Interviewer: The target is 2,3-bisphosphoglycerate-dependent phosphoglycerate mutase from Piscirickettsiaceae.

Target sequence: MSKQLRELMLLRHAKSDWKEPELPDRERPISDKGKKSACKMANWLSQNNVLPDLVWVSPAKRAQQTLKRLNLPKEIPVETQELLYLANTDQLKDLLSKIPAQFERIMLIGHNPGFEKLMRQLMATDDPSKPELFPTATLAHFILPNQWHDLSTGDAKLINFIRPKDITLASCKETT

Starting binder: MSPRFRRALKAFLEMRKEKKATKNERRHYEAVLNAAAEPKNHPRAARIMELLVEQDRKERAAQ

Computed backbone of the complex, before any changes:
């Protein structure tokens, strides 16, 4: 395999809406606060040129809605992955091992606690940059020195951890 | 090689003289350097190198 640099971007879906508590979980949409947070993230990604070359997204309505509001360039391939729905760390690692080798910058849009636990497992035990929590609409951006099928504990280095509160409430790129 | 990447690389090499890197830290920087060897990757590698160096600088300042 080539000397390619691999980047993993974990984006937790935006905040869920609980106005209709009886909805099936899979159908639960994002809240108004979640919509605003997703817009902030979309602006940040565009302004910082942090763009994936492949997106895998949970089938959950809240993850699909989060993706839509990121307003990513249409040429970026997107695939819904059933395995991402409420995935645990073993399922997430299995999914990552299947990423085709040509893709170097992968965004997963999914759920806690799996994302939070995966982040902790992938980073070195003593990495001082390790976040304690993984909030909604938050991006954890890693580089990986290994191929997708050879991912090991402690292999990842966190190079961006971006929460909605860290982003100014500037307008969406399309409205400015 | 861009001036932006050269500055980041120089900062990294200076940091390395004063700190022994773990095996994983060395692997991370080597991955970025290897990517930079391909011209199509150079702008991307330069940005990532800068992020690595800045993150390490912030962690040192917080100690």
């Amino acid at each position: 395999m080539s000397k390619q640099l691999r980047e993993l971007m974990l984006l937790r879906h935006a905040k869920s809406d609980w106005k209709e508590p009886e909805l099936p979980d899979r159908e639960r949409p994002i809240s108004d606060k979640g919509k605003k947070s997703a817009c902030k993230m979309a602006n940040w990604l565009s302004q910082n040129n942090v763009l994936p070359d492949l997106v895998w997204v949970s089938p959950a309505k809240r993850a699909q809605q989060t993706l839509k509001r990121l307003n990513l360039p249409k040429e970026i391939p997107v695939e819904t992955q059933e395995l991402l729905y409420l995935a645990n760390t073993d399922q997430l690692k299995d999914l990552l091992s299947k990423i085709p080798a040509q893709f170097e910058r992968i965004m997963l849009i999914g759920h806690n606690p799996g994302f939070e636990k995966l982040m902790r497992q992938l980073m070195a035990t003593d990495d001082p940059s390790k976040p304690e929590l993984f909030p909604t609409a938050t991006l954890a951006h890693f580089i990986l020195p290994n191929q997708w099928h050879d991912l090991s504990t402690g292999d990842a280095k966190l190079i961006n951890f971006i929460r909605p509160k860290d982003i100014t409430l500037a307008s969406c790129k399309e409205t400015t | 090689m861009s001036p932006r990447f050269r500055r980041a690389l120089k900062a990294f090499l200076e940091m390395r003289k004063e700190k022994k890197a773990t095996k994983n830290e060395r692997r991370h920087y080597e991955a970025v350097l290897n990517a930079a060897a391909e011209p199509k990757n150079h702008p991307r590698a330069a940005r990532i190198m800068e992020l690595l160096v800045e993150q390490d600088r912030k962690e040192r300042a917080a100690q």

All structures and binding outcomes here are computed estimates, not measurements.

In the binder, Val32 rests on target Leu5, and Ile48 on target Leu5, Glu7, Ile143 and Ile159. Is Val32→Arg + Ile48→Asn an upgrade?

Designer: No, it's predicted to be a large downgrade. No reliable pose emerges, probably because polar side chains suit this greasy patch poorly.

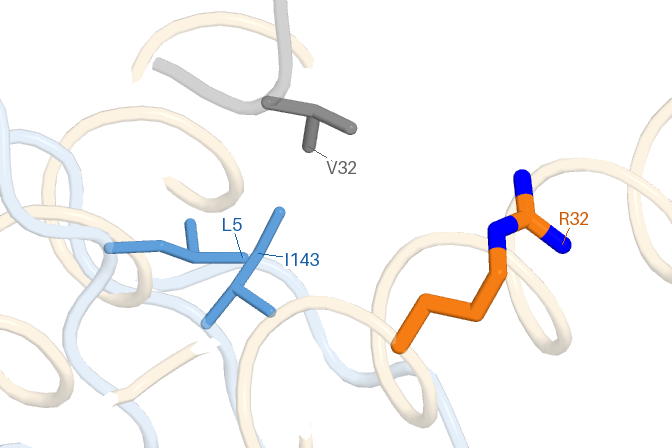
Val32→Arg overlaid on the earlier pose near target Leu5 and Ile143, with the old side chain gray, the new orange and target residues blue. Each close-up shows one of several predicted models, with close polar atoms joined by dashes; the discussion ignores those that don't recur across predictions.

Interviewer: Binder Arg44 touches target Leu5 and Arg105 and forms salt bridges with Glu7 and Glu104. Is Val32→Thr + Arg44→His beneficial?

Designer: No, it's modelled as very detrimental, with no dependable placement. Shorter, mostly neutral histidine may forfeit the bridges, though threonine could also contribute.

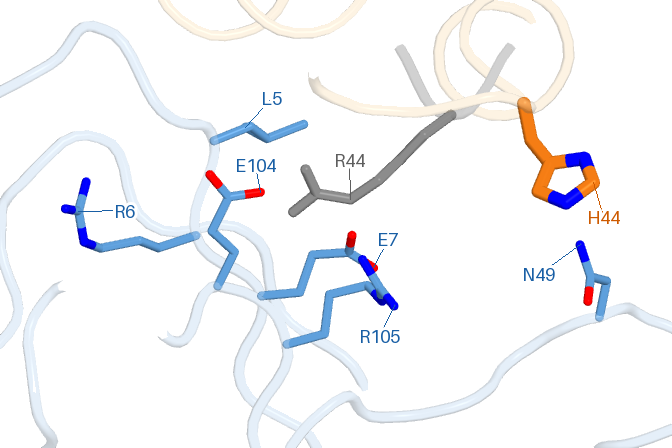
Arg44→His overlaid on the earlier pose near target Glu7 and Glu104.

Interviewer: Binder Leu51 lies against target Ile159. Should Leu51→Ile keep, gain or lose binding?

Designer: It's expected to gain, and becomes the current lead. Ile51 still meets Ile159, while binder Gln55 gains a hydrogen bond to target Leu158's backbone and binder Arg44 leaves target Leu5. The different branching may adjust how the helix sits.

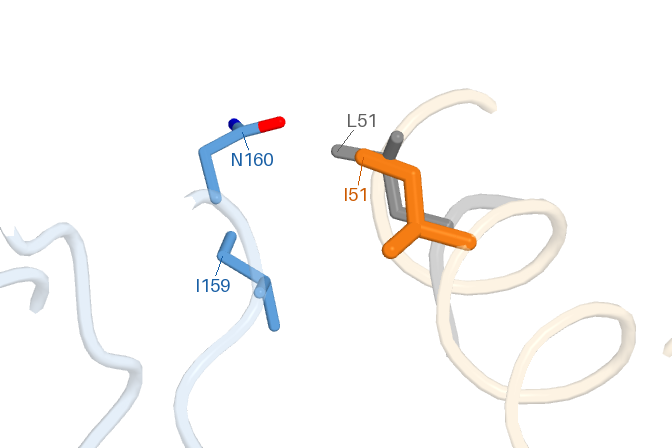
Leu51→Ile beside target Ile159 and Asn160.

Interviewer: Binder Ala31 touches target Pro145, and Ile51 target Ile159. Does Ala31→Phe + Ile51→His improve on the current lead?

Designer: No, it's a predicted downgrade, and the pose is uncertain. Phenylalanine may be too bulky, or histidine too polar.

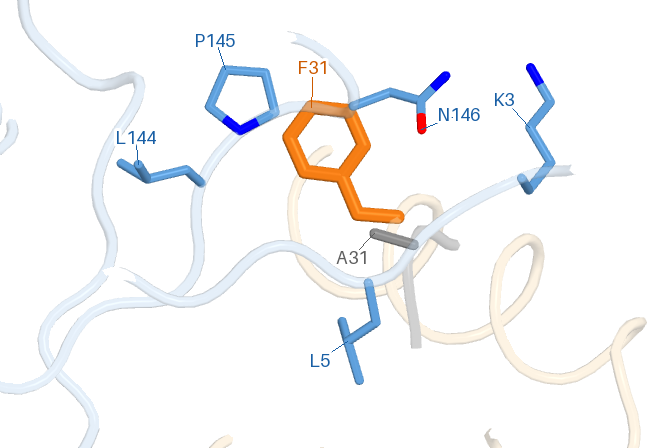
Ala31→Phe near target Leu5 and Pro145.

Interviewer: Binder Glu59 rests on target Pro128 and pairs with Lys157. Does Val32→Lys + Glu59→Lys help engagement?

Designer: No, the computed effect is severely detrimental. The mutant finds no convincing pose, plausibly because one lysine faces the target's nonpolar Leu5 and the other repels its Lys157.

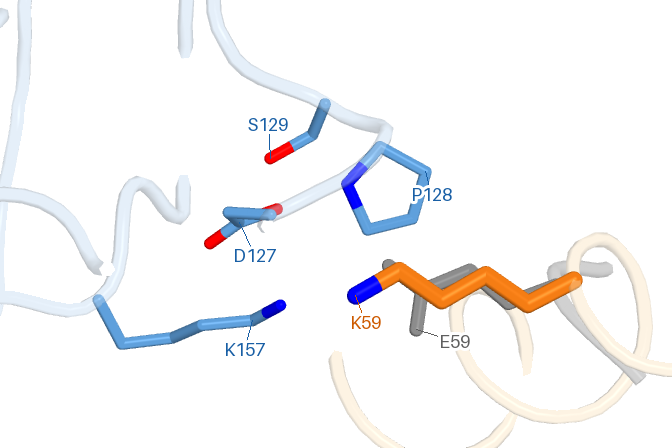
Glu59→Lys overlaid on the earlier pose near target Pro128 and Lys157.

Interviewer: Binder Arg47 and Gln55 hydrogen-bond to the target backbone at Asn48 and Leu158, respectively. Which way does binding go with Arg47→Trp + Gln55→Phe?

Designer: It's expected to fall sharply. The placement is unclear, but large rings could disrupt those bonds or crowd the interface.

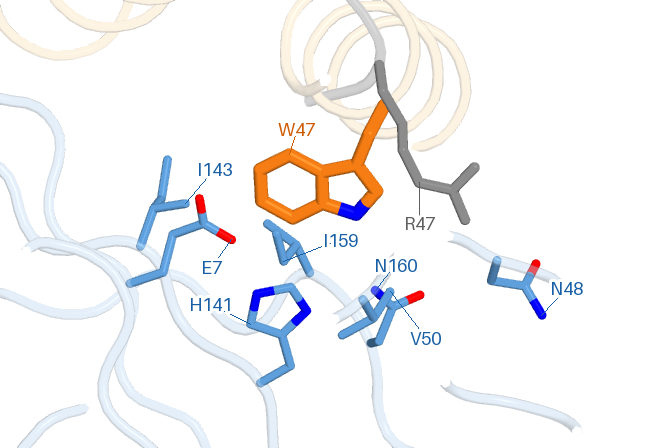
Arg47→Trp overlaid on the earlier pose near target Asn48 and Val50.

Interviewer: Ala31→Gly + Arg44→Leu alters the contacts with target Pro145, Glu7 and Glu104. Is that an upgrade?

Designer: No, a steep downgrade is predicted, without a trustworthy pose. Leucine cannot form salt bridges and glycine tends to loosen helices, so either may be responsible.

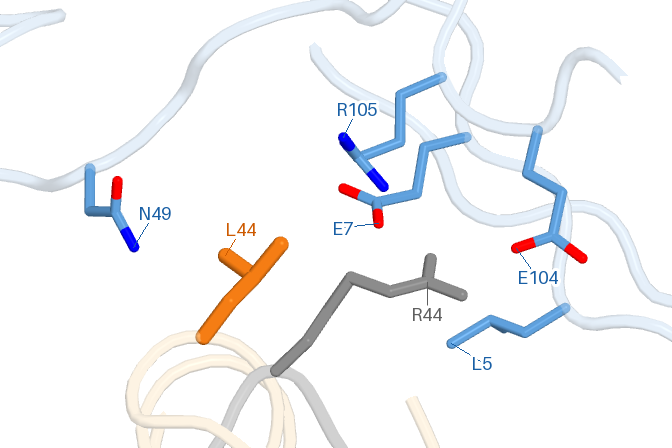
Arg44→Leu overlaid on the earlier pose near target Glu7 and Glu104.

Interviewer: Binder Arg27 touches target Pro145, hydrogen-bonds to Asn146 and pairs with Asp155, while binder Gln55 bonds to target Leu158. Is Arg27→Lys + Gln55→Glu beneficial?

Designer: No, it's modelled as detrimental, with unresolved contacts. Lysine may not reproduce arginine's bonding, and glutamate lacks glutamine's hydrogen-bond donor.

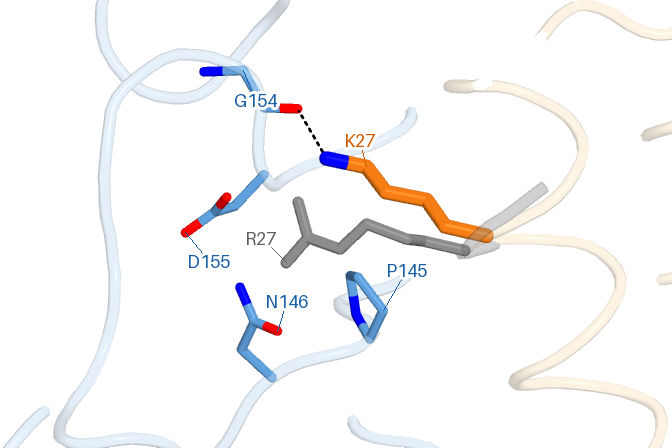
Arg27→Lys near target Asn146 and Asp155.

Interviewer: Binder Asn34 meets target Lys3, and Ile51 target Ile159. Does Asn34→Asp + Ile51→Thr keep, gain or lose binding?

Designer: It's expected to lose binding. Both contacts persist, but binder Leu52 leaves target Ile143, and binder Glu59 loses its bridge to target Lys157. Smaller, more polar threonine may support this helix less well.

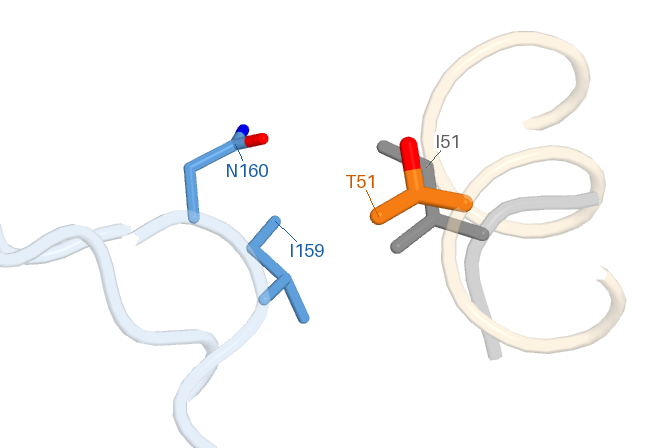
Ile51→Thr beside target Ile159 and Asn160.

Interviewer: Arg44→Phe + Arg47→His replaces the partners of the target's glutamate pair and Asn48. Is it a step up?

Designer: No, it's a long step down in the prediction, with no settled pose. Losing positive charge beside the glutamates is a likely cause.

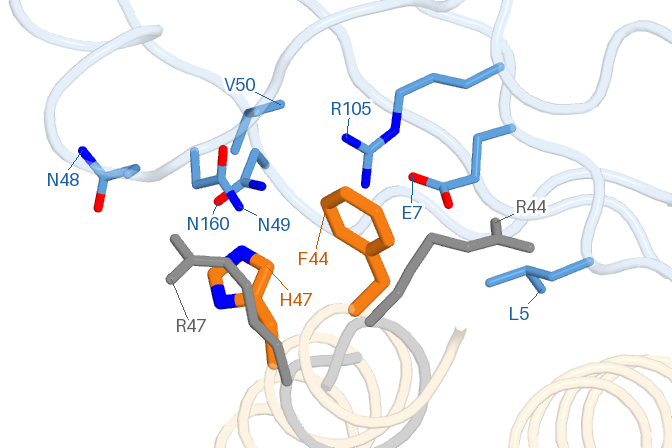
Arg44→Phe + Arg47→His near target Glu7 and Asn48.

Interviewer: Binder Leu52 sits against target Ile143 and Lys157. Is Leu52→Met helpful?

Designer: No, it's computed to be inconsequential, so leucine stays. Methionine keeps both contacts, and binder Asp56 takes over the Lys157 bridge from binder Glu59. A similarly sized nonpolar chain apparently suffices.

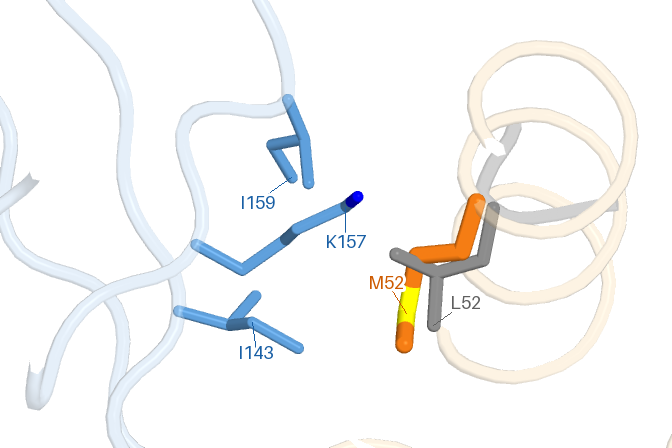
Leu52→Met beside target Ile143 and Lys157.

Interviewer: What happens to binding with Arg44→Lys alone, at the bridges to target Glu7 and Glu104?

Designer: A loss is expected, and the pose becomes doubtful. Charge alone seems insufficient: arginine's longer reach and forked tip may be needed to engage both glutamates.

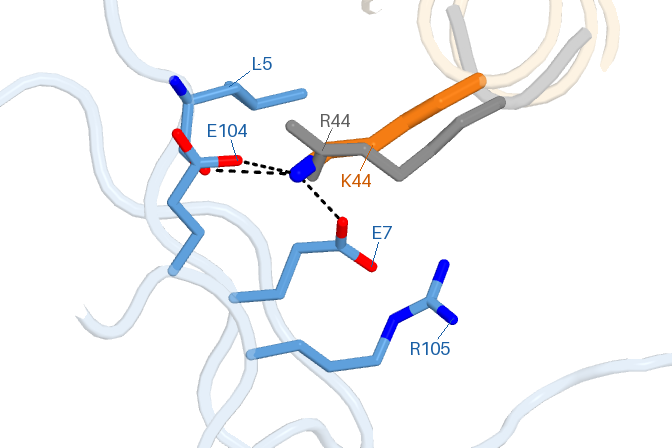
Arg44→Lys near target Glu7 and Glu104.

Interviewer: Binder Ala31 touches target Pro145, while binder Ala45 has no lasting contact. Is Ala31→Val + Ala45→Ile an upgrade?

Designer: Yes, a large predicted upgrade, making this the current lead. Val31 reaches target Leu5 as well as Pro145, Ile45 grazes Leu5, and binder Arg44 regains its bond to that residue's backbone. Binder His28, Ala35 and Ile48 lose touch with target Ile143, Leu5 and Glu7, respectively. Fuller nonpolar cover around Leu5 may explain the gain, though neither replacement can be credited alone.

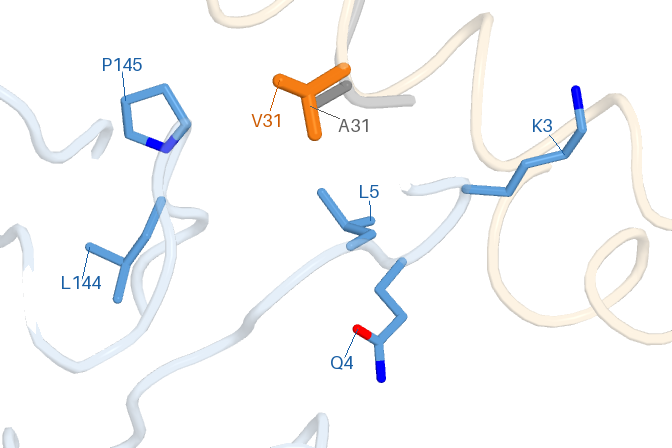
Ala31→Val beside target Leu5 and Pro145.

Interviewer: Binder Ile48 now meets target Ile143, and Glu59 target Pro128 and Lys157. Is Ile48→Val + Glu59→Leu beneficial?

Designer: No, it's modelled as neutral and isn't kept. The Ile143 and Pro128 contacts survive, and closer packing of binder Ala35 and Ile45 on target Leu5 may offset the lost salt bridge.

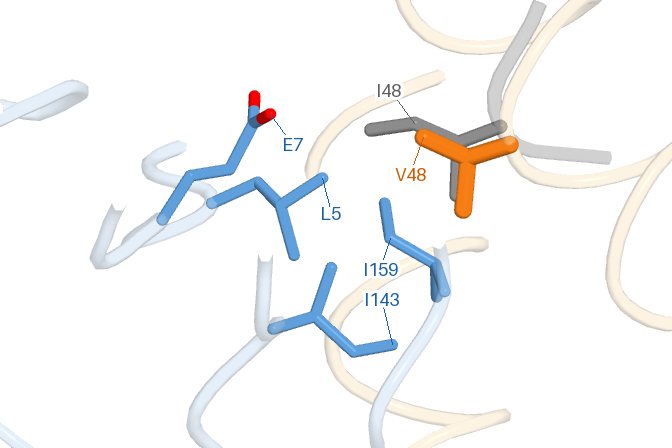
Ile48→Val near target Leu5 and Ile143.

Interviewer: Binder Ala37 touches target Lys3, and Glu59 still has target Pro128 and Lys157. Should Ala37→Glu + Glu59→Trp keep, gain or lose binding?

Designer: It's expected to lose binding. Glu37 forms a bridge with Lys3, but Trp59 only brushes Pro128 and cannot pair with Lys157. Among other shifts, binder Val31 leaves target Leu5. Since the previous mutant tolerates losing the Lys157 bridge, tryptophan's bulk is a plausible culprit.

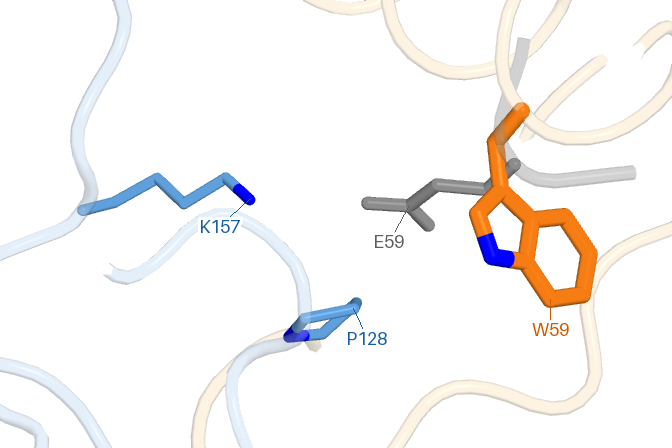
Glu59→Trp near target Pro128 and Lys157.

Interviewer: Binder Glu18 has no stable contact, while binder Arg47 leans on and hydrogen-bonds to target Asn48. Is Glu18→Arg + Arg47→Gln an upgrade?

Designer: Yes, it's a predicted upgrade, and both replacements are kept. Gln47 bonds to Asn48's backbone, while Arg18 finds no steady partner. Binder His28 replaces binder Asn24 in bonding to target Gly154, and binder Arg27 and His28 leave target Pro145. Glutamine may fit more neatly, but the contacts don't clearly explain the gain.

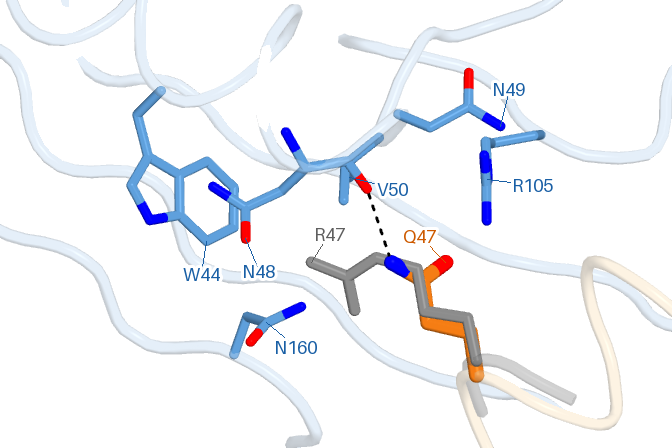
Arg47→Gln near target Asn48 and Asn49.

Interviewer: Which design comes out best overall?

Designer: The one carrying Glu18→Arg + Ala31→Val + Ala45→Ile + Arg47→Gln + Leu51→Ile, predicted to bind far better than the start.

Its sequence: MSPRFRRALKAFLEMRKRKKATKNERRHYEVVLNAAAEPKNHPRIAQIMEILVEQDRKERAAQ

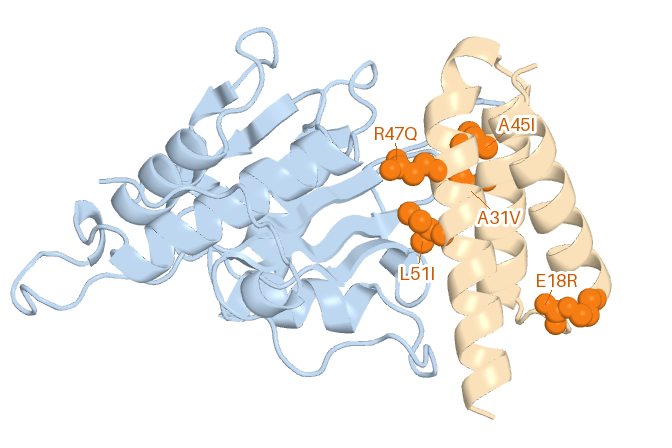
The final complex, with the target pale blue, the binder pale orange and side chains that differ from the start as orange spheres.

Interviewer: What does this target want from a binder?

Designer: The predictions favor moderately sized nonpolar side chains over target Leu5, Ile143 and Ile159. In the binder, that means Val31 together with Ile45, a retained Val32, isoleucine or valine at 48, and Ile51. Leucine or methionine serves at 52, against target Lys157.

Around that core, they favor binder Arg44 for target Glu7 and Glu104, Arg27 for target Asp155, and His28, Gln47 and Gln55 for hydrogen bonds to the target backbone.

They disfavor replacing Arg44, even with lysine. Less certainly, because the evidence comes from paired replacements, they argue against polar side chains at binder positions 32, 48 and 51, glycine at 31, and large aromatic rings at 31, 47, 55 and 59.